# Substitutions in a minibinder designed against dihydrofolate reductase

The target was a bacterial dihydrofolate reductase: MNIIVAVDENWAIGCRGDLLVRIPADHKMFRNETLGKVVVLGRKTMDTFPGGLPLQGRTNIVLTRNPEYQVKDAVAVHSVEELLEEVKKYDSRDVYVIGGDSVYRLLLPYCDTAHVTKIDRAYEADAYFPNLDEDGEWEITADSEEQTYFDTTYHFVKYERKR

The starting minibinder had this sequence: MSEEEIKEEFLRQMKERLRERAREHPDEEGFFISSKELLAMAEEVLERLGSDLDLEDLLREFLQDFSDHLVDGGSMVYIER

The predicted pose of the binder on its target:
């Protein structure tokens, strides 16, 4: 499975349920990478979408412990074991874990690829992704040229698990 | 109005409001709107139509119909011109 995430200099991913920064090219990369694919997310992340509605043009799998959670046009699963069984229906290269921080932590052990947008700035934050640069099991396999949006620079970086 | 006519008018008014917002950013290829702000816009349009149709259904229709200009991915939505 894949991770897709945007992080700041401190591997922060959000503050008070919101993105740290708004970069149009990052939103486009996210859409282009996930469109027509399977996305795995927590209920809190789904709740941040317009009207709490699933992402259009993608198969949405929501991981939640609430057995009564319902959302039209998405699949609800209630454990990591149930999630792993559900994703067997798809090619693992087409499955993307998109957050939030608790879902990233639960599913990172089952992921072999991470698409990381690295933003060269530090923001106020209360949610974080584990620092893959300090994880000996992960290596960078692609790094874009430096990108700029106003006064902010960033990179699209691909990590893969070492064999 | 029929259900289909209300849906069509909802879509038209949503697009018009986003075009009005785009005029506030004349030198840009697009603009950000929050998911909450987009929902509030949808609520206002539905209220103006005076319909009892379900807001989530209408918003879903709009998101599907406008998908070529809408770059989603979280609490913020990027609208392309």
């Amino acid at each position: 499975m894949n991770i897709i995430v945007a992080v700041d200099e401190n591997w922060a991913i959000g503050c008070r349920g919101d993105l740290l920064v708004r970069i149009p090219a990052d939103h486009k990369m996210f859409r282009n990478e996930t469109l027509g694919k399977v996305v795995v997310l927590g209920r809190k992340t789904m709740d941040t979408f317009p009207g709490g509605l699933p992402l259009q043009g993608r198969t949405n799998i929501v991981l939640t412990r609430n057995p009564e959670y319902q959302v039209k046009d998405a699949v609800a699963v209630h454990s990591v074991e149930e999630l792993l069984e559900e994703v067997k229906k798809y090619d693992s290269r087409d499955v993307y874990v998109i957050g939030g921080d608790s879902v990233y932590r639960l599913l990172l052990p089952y992921c072999d690829t991470a698409h990381v947008t690295k933003i060269d700035r530090a923001y106020e934050a209360d949610a974080y992704f584990p620092n893959l640069d300090e994880d000996g099991e992960w290596e960078i396999t692609a790094d874009s040229e430096e990108q700029t949006y106003f006064d902010t620079t960033y990179h699209f970086v691909k990590y893969e698990r070492k064999r | 109005m029929s259900e289909e006519e209300i849906k069509e008018e909802f879509l038209r008014q949503m697009k018009e409001r986003l075009r009005e917002r785009a005029r506030e950013h004349p030198d840009e290829e697009g603009f950000f709107i929050s998911s909450k702000e987009l929902l509030a816009m949808a609520e206002e349009v539905l209220e103006r139509l005076g319909s009892d149709l379900d807001l989530e259904d209408l918003l879903r229709e709009f998101l599907q119909d406008f998908s070529d200009h809408l770059v989603d991915g979280g609490s913020m939505v990027y609208i392309e011109r």

All structures and binding effects described here were computed, and none has been tested by experiment.

## Round 1: phenylalanine 32 to glutamate, leucine 39 to isoleucine, leucine 63 to methionine

In the starting design, the initial reference, binder Phe32 lay against the target's Arg22, Ile23, Pro24 and His27, while Leu39 touched Gly51 and Leu63 touched Gln56. Replacing all three was predicted to destabilize the complex severely. No reliable pose emerged. Putting a charge in place of a well-packed ring seemed the likeliest cause, though the substitutions were not separated.

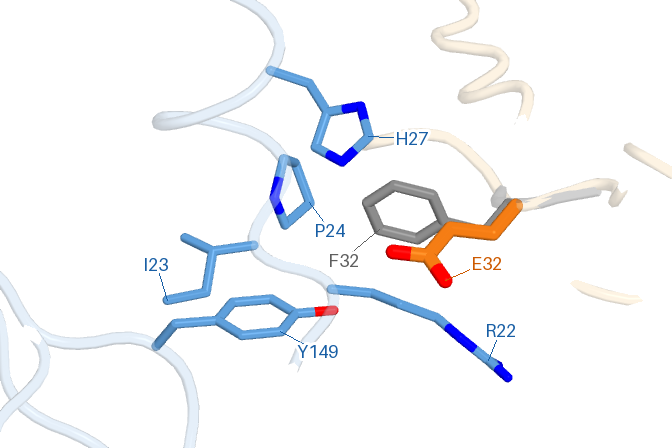
Phenylalanine 32 to glutamate, overlaid on the earlier pose near Arg22, Ile23, Pro24 and His27, with the old side chain gray, the new one orange and target residues blue. These views use one predicted model apiece and draw its polar contacts as dashes; the text follows the consensus of the predictions, so the two can differ.

## Round 2: glutamate 29 to arginine, leucine 59 to tyrosine

Binder Glu29, in a loop, grazed the target's Lys28, and helical Leu59 rested on Pro50 and Leu53. The variant ranked far lower and could not be placed with confidence. Arginine may have been repelled by Lys28, or tyrosine may have been too bulky for the leucine's place.

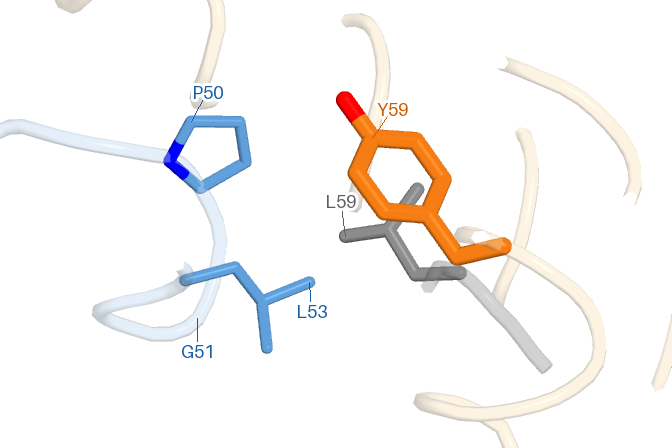
Leucine 59 to tyrosine beside target Pro50, Gly51 and Leu53.

## Round 3: serine 67 to aspartate, methionine 76 to tyrosine

Binder Ser67 made a backbone hydrogen bond to the target's Arg31, and Met76, on a strand, lay along Arg22. Together the substitutions were predicted to be harmless but no improvement, and neither was kept. Asp67 formed a salt bridge with Arg31 and Tyr76 still met Arg22, while binder Leu63 lost Gln56. Gains and losses may have cancelled.

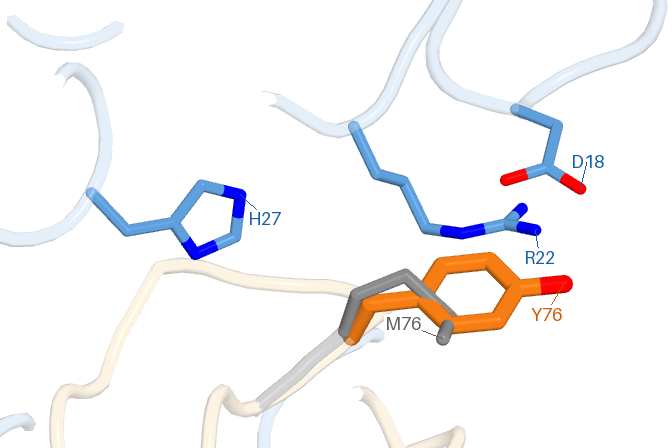
Methionine 76 to tyrosine near target Asp18, Arg22 and His27.

## Round 4: methionine 76 to threonine

Here the binder's methionine against target Arg22 was replaced alone. This was predicted to be very damaging, and it left no dependable pose. Threonine is short and branches close to the backbone, so it probably could not lie along the arginine as methionine or tyrosine had.

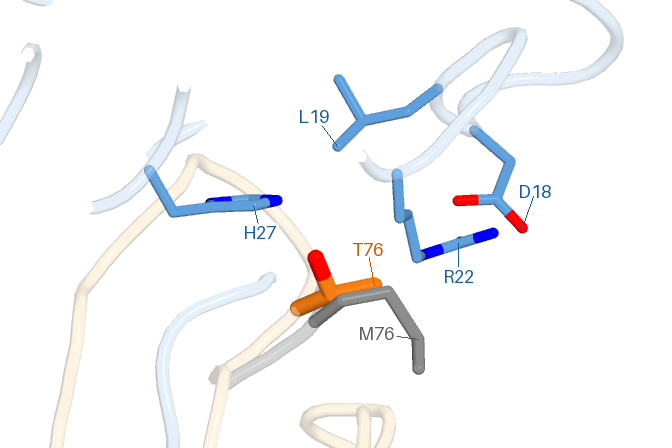
Methionine 76 to threonine near target Asp18, Leu19, Arg22 and His27.

## Round 5: valine 71 to tyrosine

Binder Val71 sat on a strand facing the target helix that carries His27, Lys28 and Arg31, and it touched each of them. With tyrosine there, the design ranked far higher and became the reference.

Tyr71 kept the same partners. Nearby, binder Tyr78 gained contact with His27, and Glu80 stopped packing on Lys28 but kept its salt bridge. A broad ring probably covered the histidine and the hydrocarbon stems of lysine and arginine better than valine could.

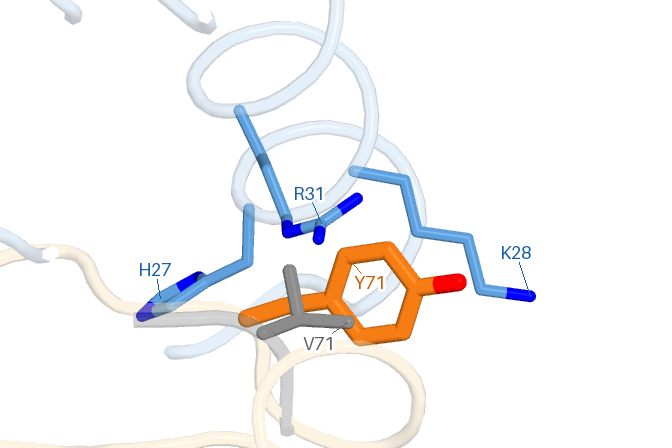
Valine 71 to tyrosine against target His27, Lys28 and Arg31.

## Round 6: serine 35 to aspartate, methionine 76 to lysine, tyrosine 78 to phenylalanine

Binder Ser35 hydrogen-bonded to the backbone of target Thr48 and touched Phe49 and Pro50. Met76 met Arg22 and made a backbone hydrogen bond to His27, while Tyr78 covered Pro24, His27 and Lys28. The combination was expected to hurt badly, and its pose was uncertain.

Each substitution was a plausible cause. Aspartate cannot normally donate a hydrogen bond as serine does, lysine would bring positive charge toward Arg22, and phenylalanine lacks tyrosine's hydroxyl.

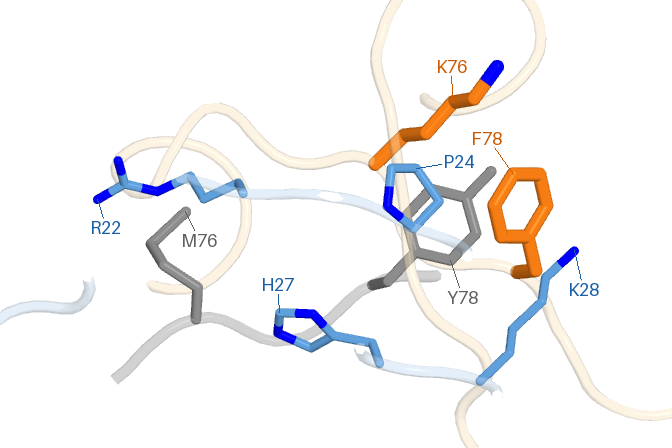
Tyrosine 78 to phenylalanine and methionine 76 to lysine, overlaid on the earlier pose near target Arg22, Pro24, His27 and Lys28.

## Round 7: leucine 63 to methionine, aspartate 72 to phenylalanine

Binder Leu63 touched the target's Gln56, and strand residue Asp72 lay against Leu55 while forming a salt bridge with Arg58. The pair was predicted to stabilize the complex, and both entered the reference.

Met63 now reached Pro50 and Leu53, and Phe72 settled on Pro50 and Leu55. Binder Gly73, Gly74 and Ser75 gained backbone hydrogen bonds to His27, Thr48 and Asp18, respectively. Covering this nonpolar loop apparently outweighed losing the salt bridge, though neither substitution could be credited alone. The result also made Met63 a less likely culprit in round 1.

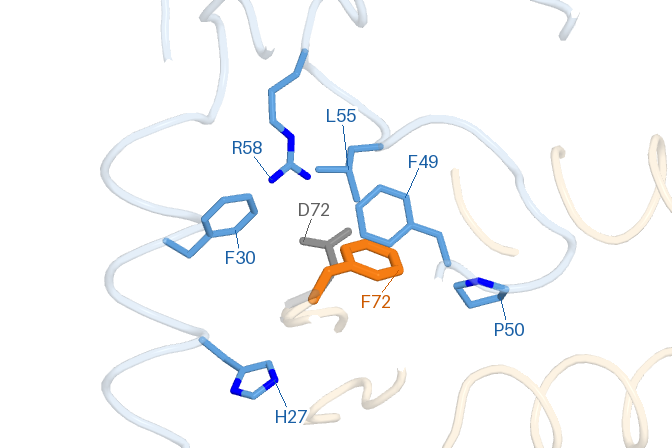
Aspartate 72 to phenylalanine among target Phe49, Pro50, Leu55 and Arg58.

## Round 8: arginine 60 to glutamate, tyrosine 71 to isoleucine, valine 77 to isoleucine

Binder Arg60 leaned on the target's Leu53 and formed a salt bridge with Asp73, while also touching the like-charged Lys72. Tyr71 covered His27, Lys28 and Arg31, and Val77 touched Pro50. This variant ranked far below the reference.

Glu60 paired with Lys72, as did binder Asp57, but it lost Leu53 and sat near the negative Asp73. Both isoleucines kept their predecessors' partners. Elsewhere, Phe32 lost Ile23, and the backbone bonds from Gly73 and Gly74 disappeared. Given round 5, losing the ring at 71 probably contributed, and the charge reversal may only have traded one repulsion for another.

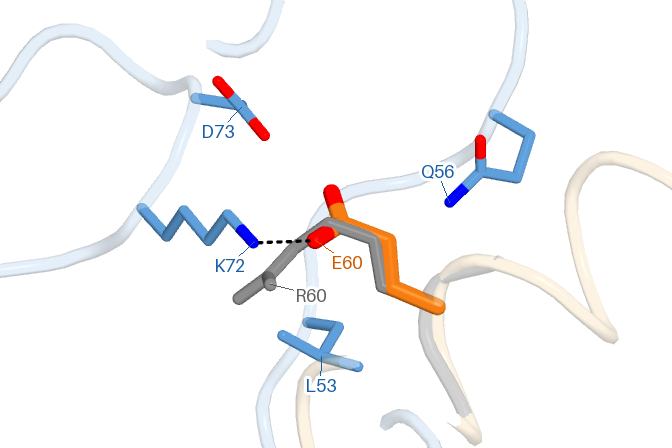
Arginine 60 to glutamate near target Leu53, Lys72 and Asp73.

## Round 9: glutamine 64 to leucine

Binder Gln64, on a helix, rested against the target's Gln56. Leucine was predicted to be tolerated without benefit and was not retained. It hardly reached Gln56, which suggested that this contact contributed little.

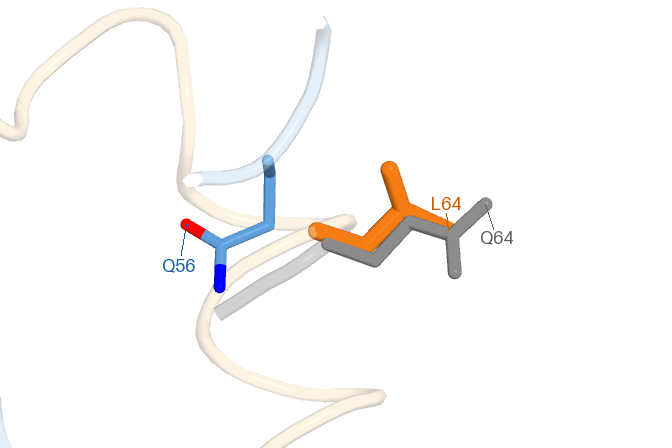
Glutamine 64 to leucine beside target Gln56.

## Round 10: phenylalanine 32 to leucine

The ring of binder Phe32 still spanned the target's Arg22, Ile23, Pro24 and His27. The substitution was predicted to be harmful. Leu32 reached only Arg22, while binder Leu39 lost Gly51 and Gly73 lost its bond to His27. Nonpolar character alone seemed insufficient at a site that suited a large, flat side chain, a reading consistent with round 1.

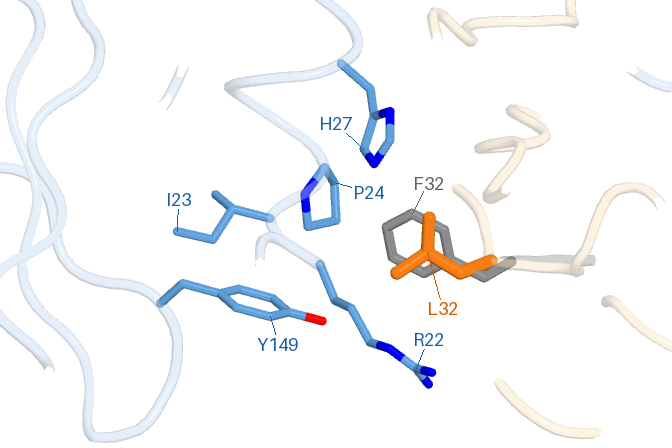
Phenylalanine 32 to leucine near target Arg22, Ile23, Pro24 and His27.

## Round 11: arginine 60 to valine, glutamate 80 to glutamine

Binder Arg60 touched the target's Leu53 and Lys72 and paired with Asp73, while Glu80, near the end of the chain, paired with Lys28. Neutralizing both was predicted to be highly damaging, and no convincing pose remained. Losing the salt bridges may explain this, although valine is also short and poorly suited to a helix.

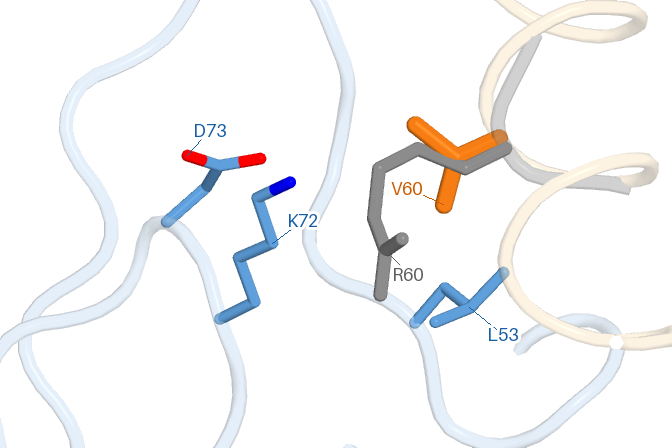
Arginine 60 to valine, overlaid on the earlier pose near target Leu53, Lys72 and Asp73.

## Round 12: glutamate 56 to glycine, methionine 76 to lysine, tyrosine 78 to phenylalanine

Binder Glu56 touched the target's Leu53, Met76 lay along Arg22, and Tyr78 covered Pro24, His27 and Lys28. The design ranked much lower, with no trustworthy pose. Lys76 and Phe78 had also appeared together in round 6, which cast suspicion on them. Glycine could equally have done harm by removing a contact and loosening its helix.

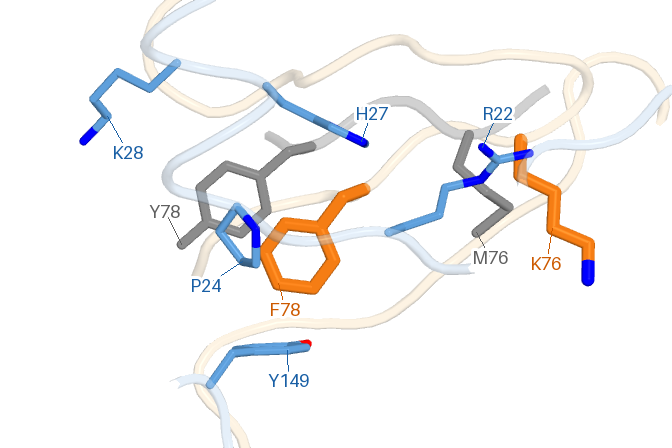
Tyrosine 78 to phenylalanine and methionine 76 to lysine near target Arg22, Pro24, His27 and Lys28.

## Round 13: methionine 63 to glutamine, glycine 74 to serine, methionine 76 to histidine

Binder Met63 lay on the target's Pro50 and Leu53, loop residue Gly74 made a backbone hydrogen bond to Thr48, and Met76 met Arg22. The set was predicted to be advantageous and was carried forward as the reference.

Gln63 only brushed Pro50, Leu53 and Pro54. Ser74 touched Leu19, and His76 stayed against Arg22. Binder Ser75 gained a backbone-to-backbone hydrogen bond with Thr48 but lost its bonds to Asp18, and Gly73 lost its bond to His27. The loop may have found a better seat, but these mixed changes did not clearly explain the gain.

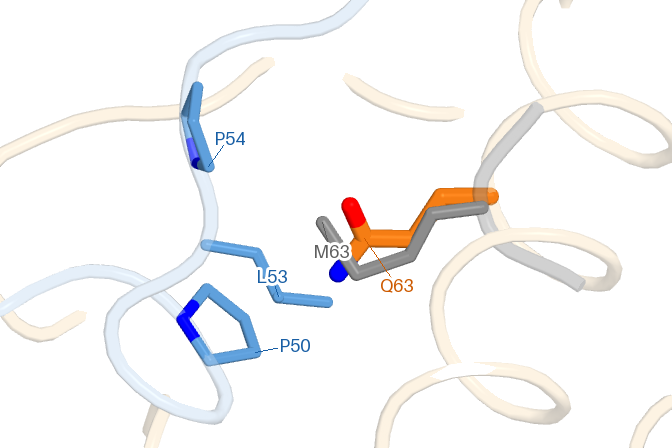
Methionine 63 to glutamine near target Pro50, Leu53 and Pro54.

## Round 14: glutamate 28 to valine, phenylalanine 72 to proline

Binder Glu28, in a loop, had no consistent contact with the target, whereas Phe72 rested on Pro50 and Leu55. These substitutions were expected to hurt substantially.

Val28 likewise made no lasting contact, and Pro72 met Phe30 and Ile98 in a shifted pose. Binder His69 gained Lys28, and Leu70 gained Phe49 and Pro50, but Phe32 lost Ile23, Ser35 lost Phe49 and Tyr71 lost Lys28. Proline was the likelier cause, since it removed the aromatic ring and lacks the backbone NH that strands use for pairing.

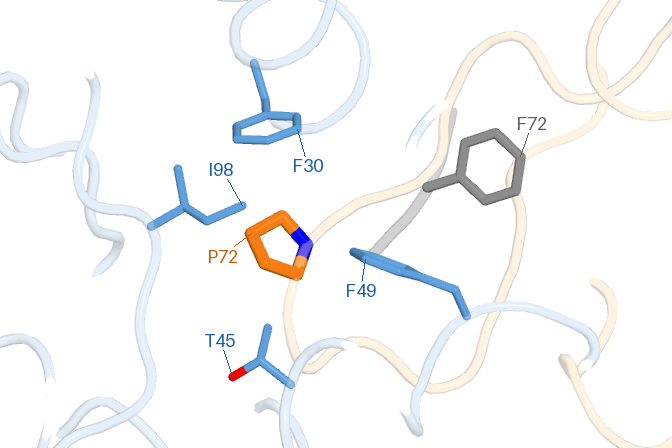
Phenylalanine 72 to proline, with the old binder overlaid on the new pose, near target Phe30, Phe49 and Ile98.

## Round 15: glutamine 64 to leucine

In the current reference, binder Gln64 only skimmed the target's Gln56. The leucine variant ranked about level, and the reference stood. This time Leu64 did pack against Gln56, so together with round 9 the result suggested that this contact mattered little.

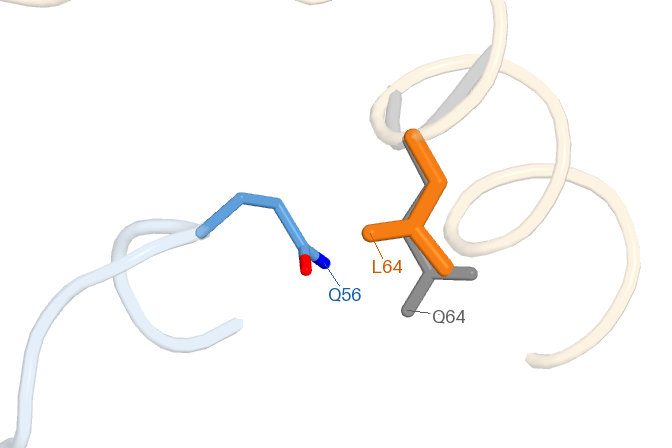
Glutamine 64 to leucine next to target Gln56.

## The final design

The best design came from round 13. It ranked far higher than the start, had a confidently predicted interface, and carried Gln63, Tyr71, Phe72, Ser74 and His76 as its substitutions.

Its sequence was: MSEEEIKEEFLRQMKERLRERAREHPDEEGFFISSKELLAMAEEVLERLGSDLDLEDLLREFQQDFSDHLYFGSSHVYIER

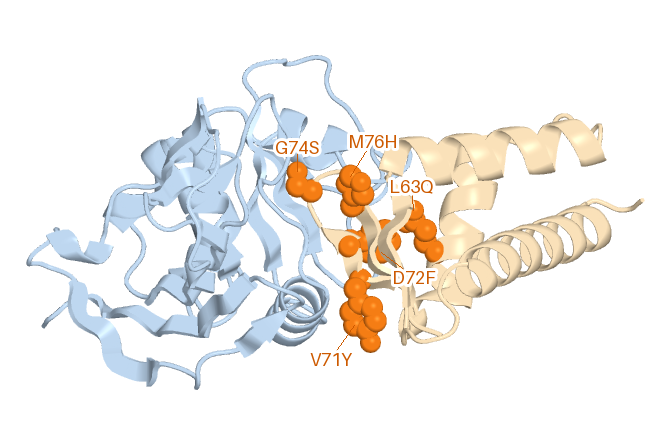
The final complex, with the target pale blue, the binder pale orange and side chains that differ from the start as orange spheres.

## What the target wanted from a binder

The predictions favored aromatic rings against the target's stretch from Arg22 to Arg31. The clearest evidence was for binder Tyr71 over His27, Lys28 and Arg31, and for Phe32 over Arg22, Ile23, Pro24 and His27, with Tyr78 alongside. Position 76 appeared to need a long uncharged side chain or a ring against Arg22, and methionine, tyrosine and histidine were all accommodated.

On the target's loop from Thr48 to Leu55, the favored designs placed nonpolar binder residues, including Leu59, Phe72 and Val77, around Pro50, with Ser35 and Ser75 hydrogen-bonding to the Thr48 backbone. They also kept the salt bridges from Arg60 to target Asp73 and from Glu80 to target Lys28, although neither was tested alone. Position 63 seemed permissive, and glutamine and leucine served equally at 64.

The predictions argued against leucine at 32 and threonine at 76. On the weaker evidence of combined substitutions, they also disfavored a charge at 32, 35 or 76, a smaller side chain at 71, proline at 72 and removal of Arg60. New salt bridges did not by themselves bring a predicted gain, and broad, well-fitted packing appeared to matter more.